# Design review: a minibinder for Bacteriovorax NusB

The target is the transcription antitermination protein NusB from an unclassified Bacteriovorax, or possibly one domain of it. The site spans several helices and adjoining loops, mixing aromatic side chains with lysines and acidic residues.

Target sequence: MNQANFNNKTVAREYAFKFIYKLFLKDFNLEKDEILNDEFNLDQAILEFEDSYIKEDDEHLDNNLNPSIQKFGKDLVKGYLSKEAQVVDLISTFLQKRSFSSIGNIEKAVLCLGVYELQFTETPGKVVINEYINLVKKFGPKESFAFINGILDKVNKELN

Starting binder, 64 residues in three helices: MEEDEREAVIRLLRLLDEISETDDPEEYRELLDRLEEEAKRYPDRPIVYLVRIVFRLLRRRAER

The two are predicted to dock like this:
């Protein structure tokens, strides 16, 4: 097993998470609409984001995002955006009395990418859940863990 | 350490949400300045790196 490939996918998921988090901020609503209309706009948004990303991520200061990380991360972003309505609909069925719009943006980004992978990729469900739980532990409020874990587990059981 | 990380997450995410809901350009700029100052209080936390990535992009948009 190539250990570097496992690390690359984890790094790519974190990259995609940060990009999607940005797109949930109202400041980027127009950019998101432009991305949905033309893949060229996604490429431009990724270039801008990567410039800021590299300057602030000490882990990657001397290791630019390699082509494998960029491809996997971009494919996650593009795949999710193409399926967003279906992903949000599925998440919403497990929210009971709470609306999707009431969820914090960190939680939205984690749930959306995690459910996208569970629903539309071949990655084993336990791997997906572990990867996205680690993201919410790293970036989200402490109380978000149980909420995120509960939703991802329910979705995984429903689909697998 | 765990309390410091929780405090950083809460303060910084709240500021990002407030900035996102602000329409007044002068108030928006003031909130961006406060975000930058708050991030300096919590160096080397993962949330701070995310905040700085986003802050740079928000600053560029505010200057347009």
């Amino acid at each position: 097993m190539n250990q570097a490939n496992f690390n690359n996918k984890t790094v790519a998921r974190e990259y995609a998470f940060k990009f999607i988090y940005k797109l949930f901020l109202k400041d980027f609503n127009l950019e998101k609409d432009e991305i949905l209309n033309d893949e060229f706009n996604l490429d431009q948004a990724i270039l801008e984001f990567e410039d800021s990303y590299i300057k602030e991520d000490d882990e990657h200061l001397d290791n630019n995002l390699n082509p494998s990380i960029q491809k996997f991360g971009k494919d996650l972003v593009k795949g999710y955006l193409s399926k967003e309505a279906q992903v949000v609909d599925l998440i919403s069925t497990f929210l009971q009395k709470r609306s999707f719009s009431s969820i914090g943006n960190i939680e939205k980004a984690v749930l959306c990418l995690g459910v996208y992978e569970l629903q539309f990729t071949e990655t084993p469900g336990k791997v997906v859940i572990n990867e996205y739980i680690n993201l919410v532990k790293k970036f989200g409020p402490k109380e978000s863990f149980a909420f995120i874990n509960g939703i991802l587990d329910k979705v995984n059981k429903e689909l697998n | 350490m765990e309390e410091d990380e929780r405090e950083a997450v809460i303060r910084l995410l709240r500021l990002l949400d407030e900035i996102s809901e602000t329409d007044d350009p002068e108030e928006y700029r003031e909130l961006l300045d406060r975000l930058e100052e708050e991030a300096k209080r919590y160096p080397d936390r993962p949330i701070v790196y995310l905040v700085r990535i986003v802050f740079r992009l928000l600053r560029r948009r505010a200057e347009r």

All structures and outcomes here are predicted by a model, and none comes from an experiment. Each mutant carries replacements in the binder and is compared with the template, the best design up to that point.

## 1. Positions 16, 19 and 61

With tyrosine in place of Leu16, serine in place of Ile19 and leucine in place of Arg61, the mutant greatly underperforms in silico. Position 16 leaves target Tyr21 for Leu25 and Asp27, position 19 loses a marginal contact, and Leu61 cannot keep the salt bridge to target Glu31. The binder also shifts, obscuring which replacement is responsible.

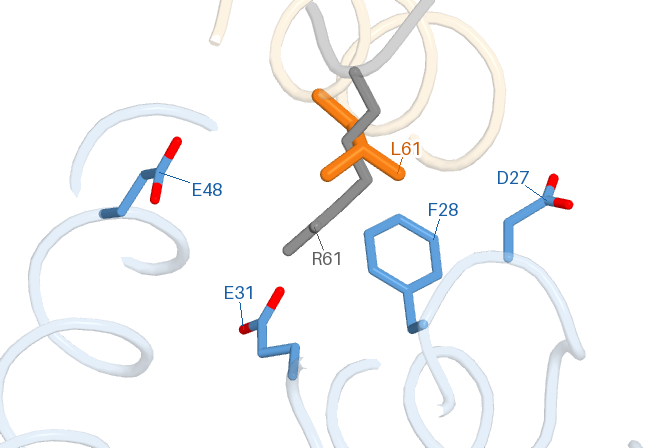
Leucine (orange) in place of Arg61 (gray), with target Asp27, Phe28, Glu31 and Glu48 (blue). Each close-up shows one of several predicted models, with close polar atoms joined by dashes; only those that persist from model to model count as bonds in the text.

## 2. Positions 17, 56 and 58

Asparagine in place of both Asp17 and Leu58, with leucine in place of Arg56, underperforms badly in silico. No reliable binding arrangement emerges. In the template, Leu58 rests against target Asp27 and Phe28 while Arg56 pairs with target Glu56, so lost packing and charge pairing may both contribute.

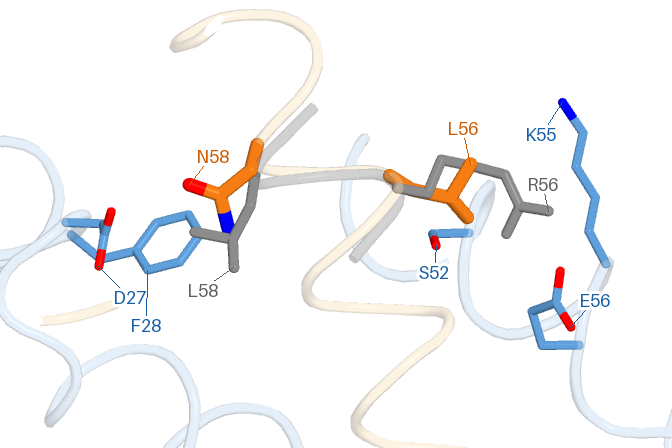
Leucine in place of Arg56 and asparagine in place of Leu58, overlaid on the template's pose near target Phe28 and Glu56.

## 3. Positions 17 and 49

Glutamate in place of Asp17 and arginine in place of Tyr49 leave the mutant level with the template in silico. Glu17 hydrogen-bonds to target Asn105, and Arg49 forms a salt bridge with target Asp58, where the old residues make only glancing contact. These bonds bring no clear gain, and the template stays.

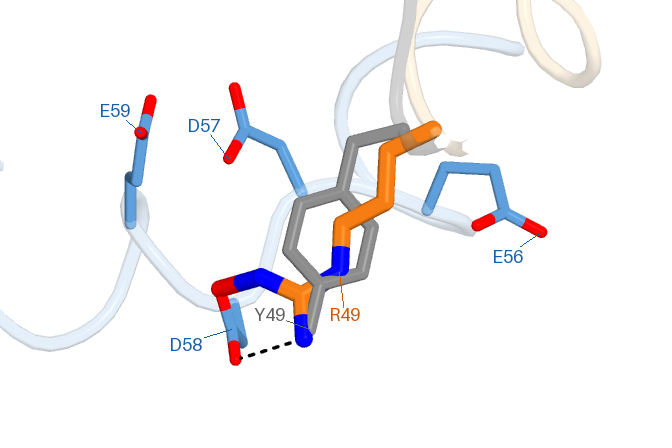
Arginine in place of Tyr49, beside target Glu56, Asp57, Asp58 and Glu59.

## 4. Positions 46 and 49

A mutant with tyrosine in place of Pro46 and methionine in place of Tyr49 underperforms by a wide margin in silico. Tyr46 keeps target Lys138 but trades Phe139 for Asp62, while Met49 lies against target Glu56 and His60. Compact proline may fit the phenylalanine better, though neither replacement is tested alone.

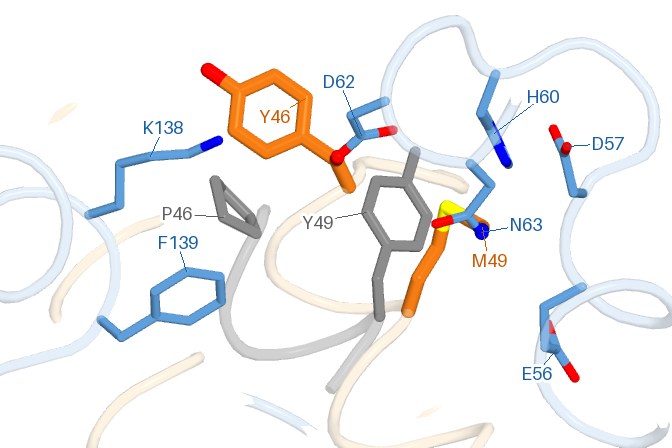
Methionine in place of Tyr49 and tyrosine in place of Pro46, near target His60, Asp62, Lys138 and Phe139.

## 5. Positions 41 and 61

Lysine in place of Arg41, with isoleucine in place of Arg61, makes little difference in silico and is not kept. Position 41 has no stable contact either way. Ile61 gives up target Glu31 but covers Asp27 and Phe28, suggesting that this salt bridge is dispensable.

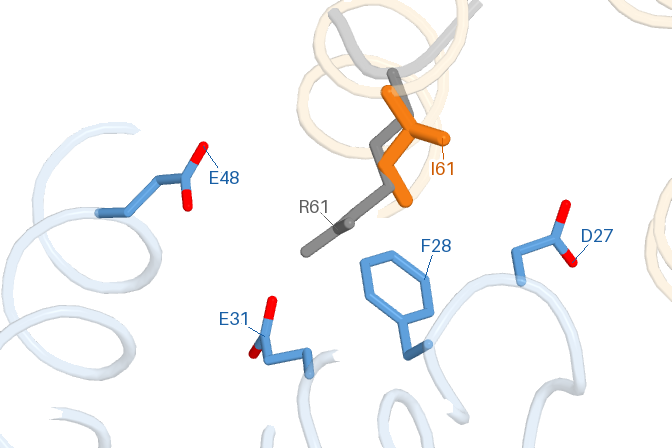
Isoleucine in place of Arg61, near target Asp27, Phe28 and Glu31.

## 6. Positions 50 and 53

Given arginine in place of Leu50 and valine in place of Ile53, the binder severely underperforms in silico. It can no longer be placed with confidence. Leu50 normally meets target Lys18, Tyr21 and Phe139, and Ile53 meets target Phe49, Ser52, Tyr53 and Glu56. Burying a positive charge beside a lysine is a plausible cause.

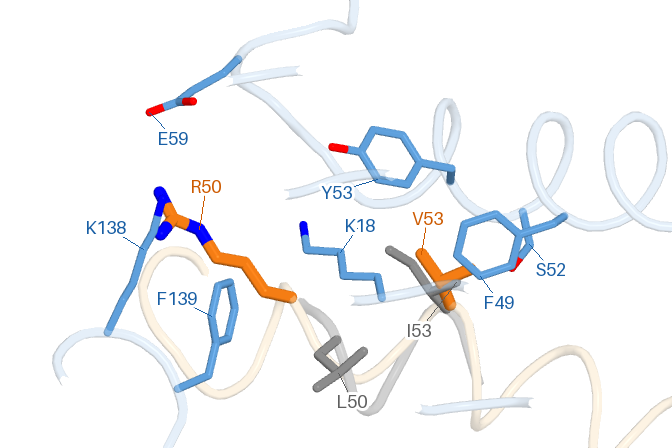
Arginine in place of Leu50 and valine in place of Ile53, overlaid on the template's pose near target Lys18, Phe49 and Phe139.

## 7. Positions 20 and 61

Tyrosine in place of Ser20 and serine in place of Arg61 together underperform heavily in silico. The bulky Tyr20 loses serine's hydrogen bond to the backbone of target Lys26, and binder Glu21 loses its salt bridge there. Ser61, unlike the tolerated isoleucine, also abandons target Phe28. Either replacement could be costly.

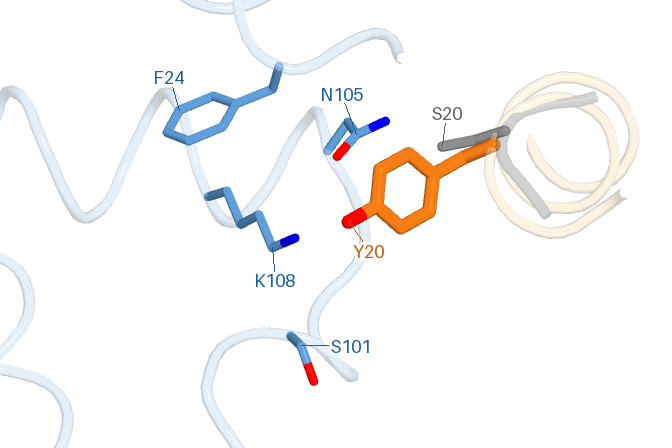
Tyrosine in place of Ser20 near target Phe24, Asn105 and Lys108, with the template overlaid on the new pose.

## 8. Positions 13 and 57

With isoleucine in place of both Leu13 and Leu57, the mutant underperforms in silico. Ile13 keeps target Ile106 and picks up Gly140 and Pro141, which binder Val9 loses. Ile57 no longer reaches target Lys22. Branching closer to the backbone may suit these helical positions less well.

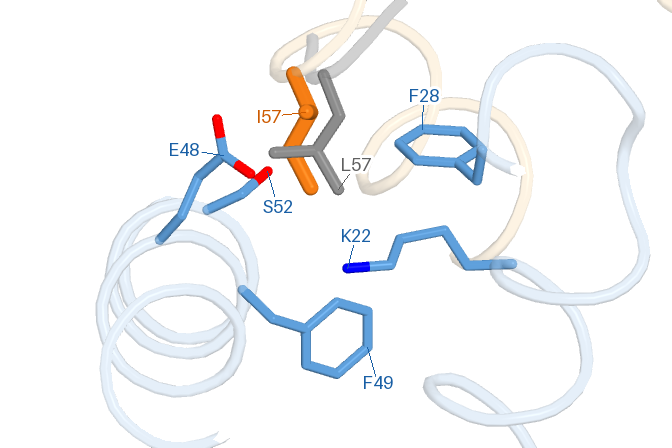
Isoleucine in place of Leu57, among target Lys22, Phe28 and Phe49.

## 9. Positions 17 and 52

Pairing glutamate in place of Asp17 with tyrosine in place of Arg52 gives a mutant that greatly underperforms in silico. Its placement on the target is uncertain. Since Glu17 is tolerated in mutant 3, suspicion falls on removing Arg52, whose positive charge suits its neighbor, target Glu56.

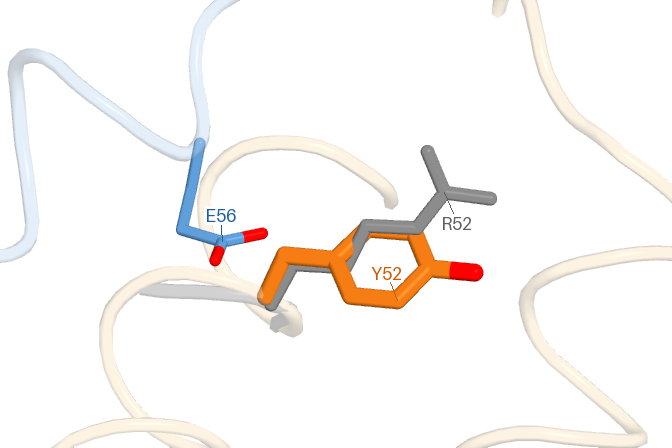
Tyrosine in place of Arg52, with target Glu56.

## 10. Positions 16 and 57

Isoleucine in place of Leu16, with phenylalanine in place of Leu57, roughly matches the template in silico and is not adopted. Position 16 moves from target Tyr21 to Leu25. Phe57 retains all of leucine's partners, including target Lys22, Phe28 and Phe49, so a phenyl ring appears to fit.

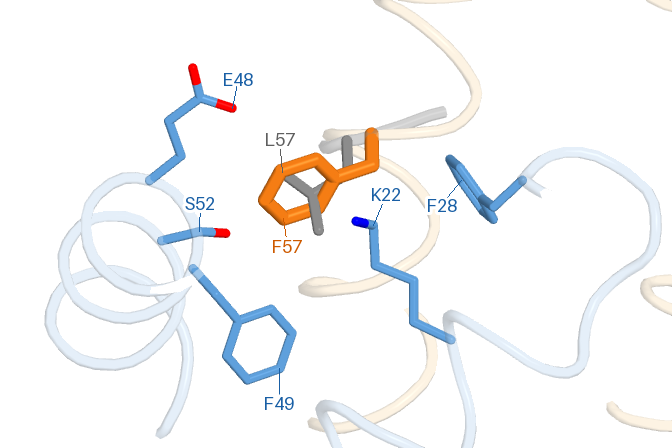
Phenylalanine in place of Leu57, among target Lys22, Phe28 and Phe49.

## 11. Positions 9, 16 and 52

This mutant has leucine in place of Val9, phenylalanine in place of Leu16 and threonine in place of Arg52, and it underperforms sharply in silico. The binder shifts, and each position loses its target partners: Gly140 and Pro141 at 9, Tyr21 at 16, and Glu56 at 52. Mutant 1 also shifts with an aromatic residue at 16, hinting at crowding.

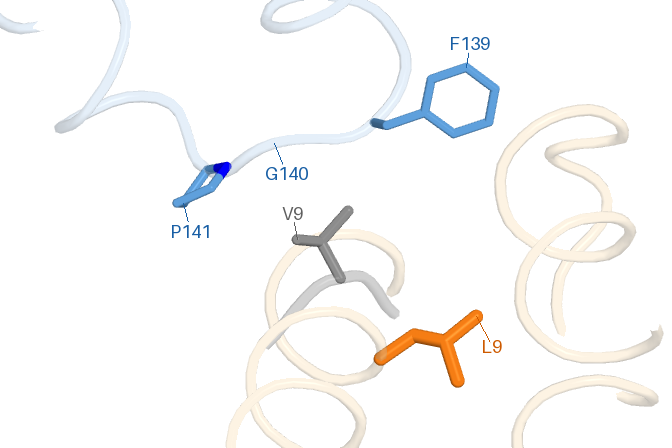
Leucine in place of Val9, with target Phe139, Gly140 and Pro141.

## 12. Positions 5 and 21

Glycine in place of Glu5, combined with tyrosine in place of Glu21, underperforms in silico. Tyr21 still leans on target Lys26 but cannot pair with its charge. Glu5 only grazes target Lys138, though glycine could also destabilize the first helix.

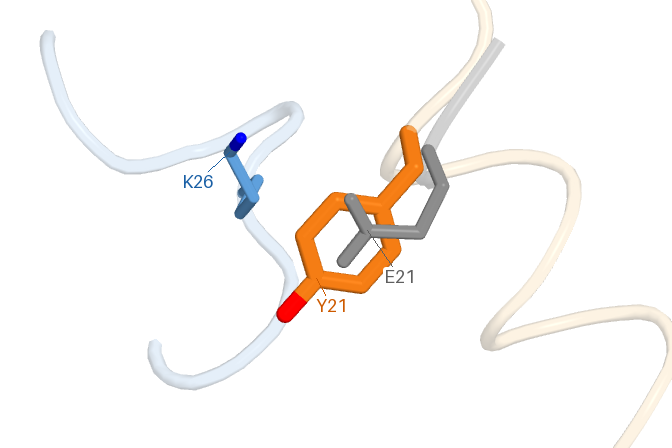
Tyrosine in place of Glu21, beside target Lys26.

## 13. Positions 6 and 46

Carrying phenylalanine in place of Arg6 and glutamate in place of Pro46, the binder underperforms by far in silico. Position 6 exchanges a salt bridge with target Glu143 for packing against Pro141 and Lys142. Glu46 keeps proline's partners but brings negative charge near target Glu14 and Asp62, which probably repel it.

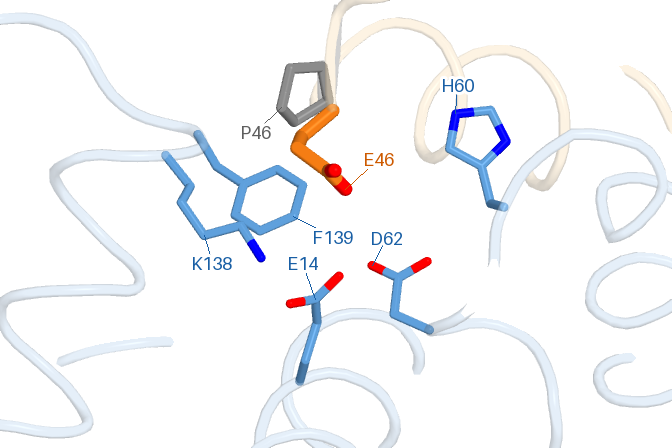
Glutamate in place of Pro46, near target Glu14, Asp62, Lys138 and Phe139.

## 14. Positions 2, 20 and 53

Lysine in place of Glu2, asparagine in place of Ser20 and valine in place of Ile53 jointly underperform in silico. Position 2 loses its salt bridge to target Lys142, and the shorter Val53 stops packing against target Ser52. Asn20 preserves the hydrogen bond to the backbone of target Lys26, but no single cause can be separated out.

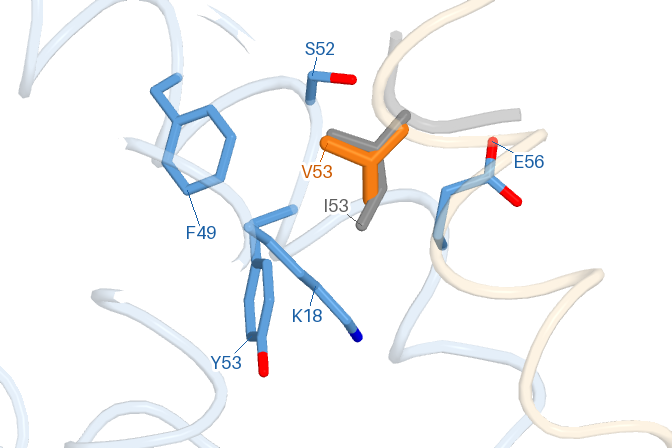
Valine in place of Ile53, among target Phe49, Ser52, Tyr53 and Glu56.

## 15. Positions 17, 28 and 49

With glutamate in place of Asp17, lysine in place of Tyr28 and arginine in place of Tyr49, the mutant outperforms in silico and becomes the template. Lys28 turns a hydrogen bond with target Asp27 into a salt bridge, Glu17 bonds to target Asn105, and Arg49 pairs with target Glu59. Only Lys28 distinguishes this from mutant 3, so it earns the credit in this background, probably through charge complementarity.

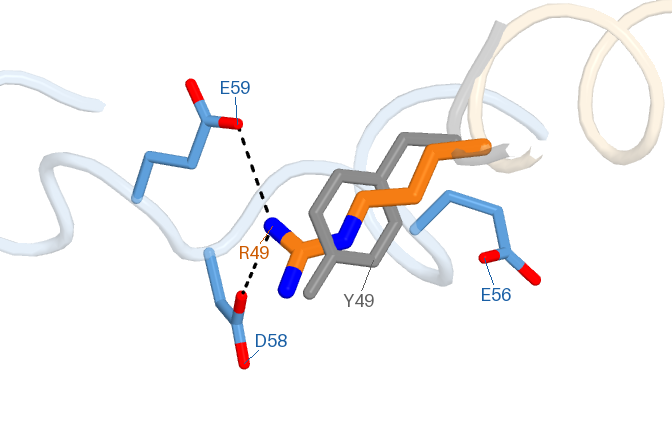
Arginine in place of Tyr49, near target Glu56, Asp58 and Glu59.

## 16. Positions 16 and 57

Methionine in place of Leu16, with tryptophan in place of Leu57, greatly underperforms the new template in silico. Met16 keeps target Tyr21 but loses Leu25. Trp57 loses target Glu48 and Ser52, and binder Ile53 loses its backbone hydrogen bond to that serine. Tryptophan may be too large for a space that accepts phenylalanine.

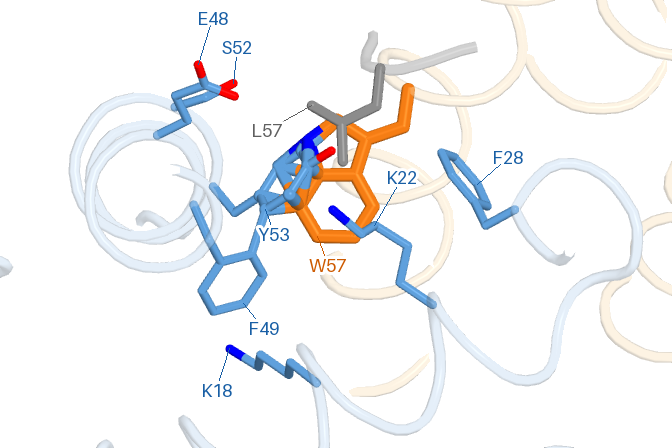
Tryptophan in place of Leu57, among target Phe28, Glu48, Phe49 and Ser52.

## 17. Positions 10 and 44

Leucine in place of Ile10 and asparagine in place of Asp44 together outperform the template in silico, and both are carried forward. Leu10 only brushes target Phe139, Gly140 and Pro141, and position 44 has no lasting contact, so direct contacts do not explain the gain. The first helix may settle differently, as binder Glu3, Arg6 and Leu13 now engage target Lys142, Gly140 and Ile106, respectively.

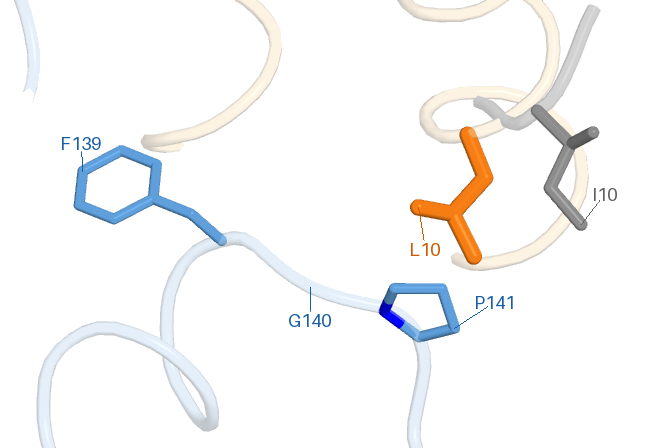
Leucine in place of Ile10, near target Phe139, Gly140 and Pro141.

## 18. Positions 46, 50 and 61

A mutant with glutamate in place of both Pro46 and Leu50, plus tryptophan in place of Arg61, underperforms severely in silico. Glu46 loses hold of the target. Glu50 pairs with target Lys18 and Lys138 but leaves Tyr21 and approaches the like-charged Glu14, while Trp61 keeps target Phe28 without Glu31. Salt bridges appear to be poor substitutes for nonpolar packing here.

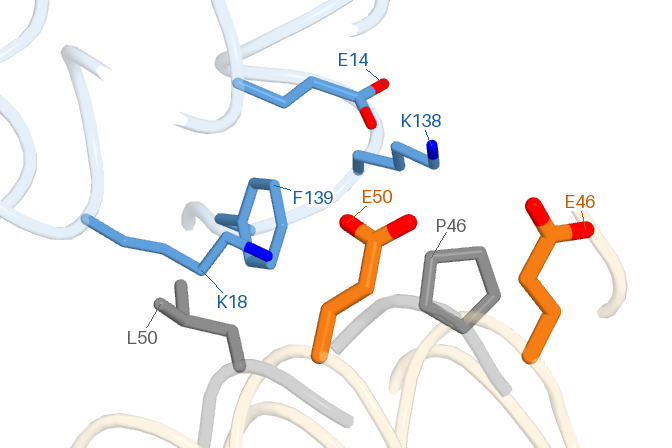
Glutamate in place of Leu50 and Pro46 near target Glu14, Lys18, Lys138 and Phe139, with the template overlaid on the new pose.

## 19. Positions 6 and 56

Asparagine in place of Arg6 and proline in place of Arg56 leave performance about unchanged in silico, so the template stands. Position 6 trades a hydrogen bond to target Gly140 for bonds to Lys142 and Glu143. Pro56 merely skims target Ser52, losing arginine's hydrogen bonds there and its salt bridge to target Glu56. Proline also tends to disrupt helices, so gains at 6 may be masking a cost.

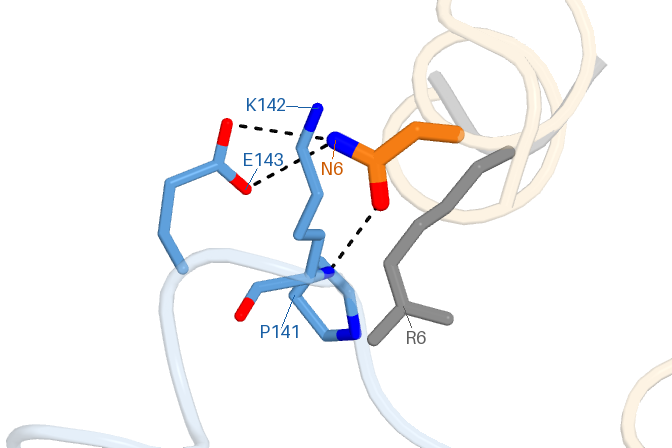
Asparagine in place of Arg6 near target Pro141, Lys142 and Glu143, with the template overlaid on the new pose.

## What the target wants from a binder

The best design is mutant 17, which far outperforms the start in silico and has a confidently predicted interface. It differs from the start by Leu10, Glu17, Lys28, Asn44 and Arg49.

Its sequence: MEEDEREAVLRLLRLLEEISETDDPEEKRELLDRLEEEAKRYPNRPIVRLVRIVFRLLRRRAER

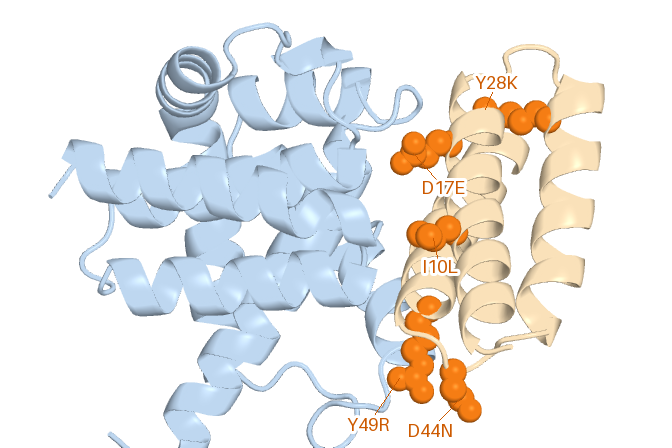
The whole final complex, with the target pale blue, the binder pale orange and side chains that differ from the start as orange spheres.

The predictions favor a nonpolar face on the binder's third helix. Pro46 and Leu50 cover target Phe139, Leu50 and Val54 meet target Tyr21, and Ile53, Leu57 and Leu58 span target Tyr53, Phe49 and Phe28. Binder position 57 appears to accept leucine or phenylalanine, and position 61 arginine or isoleucine. On the first helix, leucines at 10 and 13 and a small hydrogen-bonding residue at 20 are the supported choices.

Around that face, the predictions favor complementary charge, most clearly binder Lys28 opposite target Asp27. Binder Arg52 near target Glu56 and acidic residues near target Lys26 also seem worth keeping, although an extra salt bridge does not guarantee improvement.

Because every mutant combines replacements, the warnings are inferences. The predictions disfavor designs with charge at binder position 50, glutamate or tyrosine at 46, tryptophan or isoleucine at 57, asparagine at 58, or aromatic rings at 16, 20 and 52.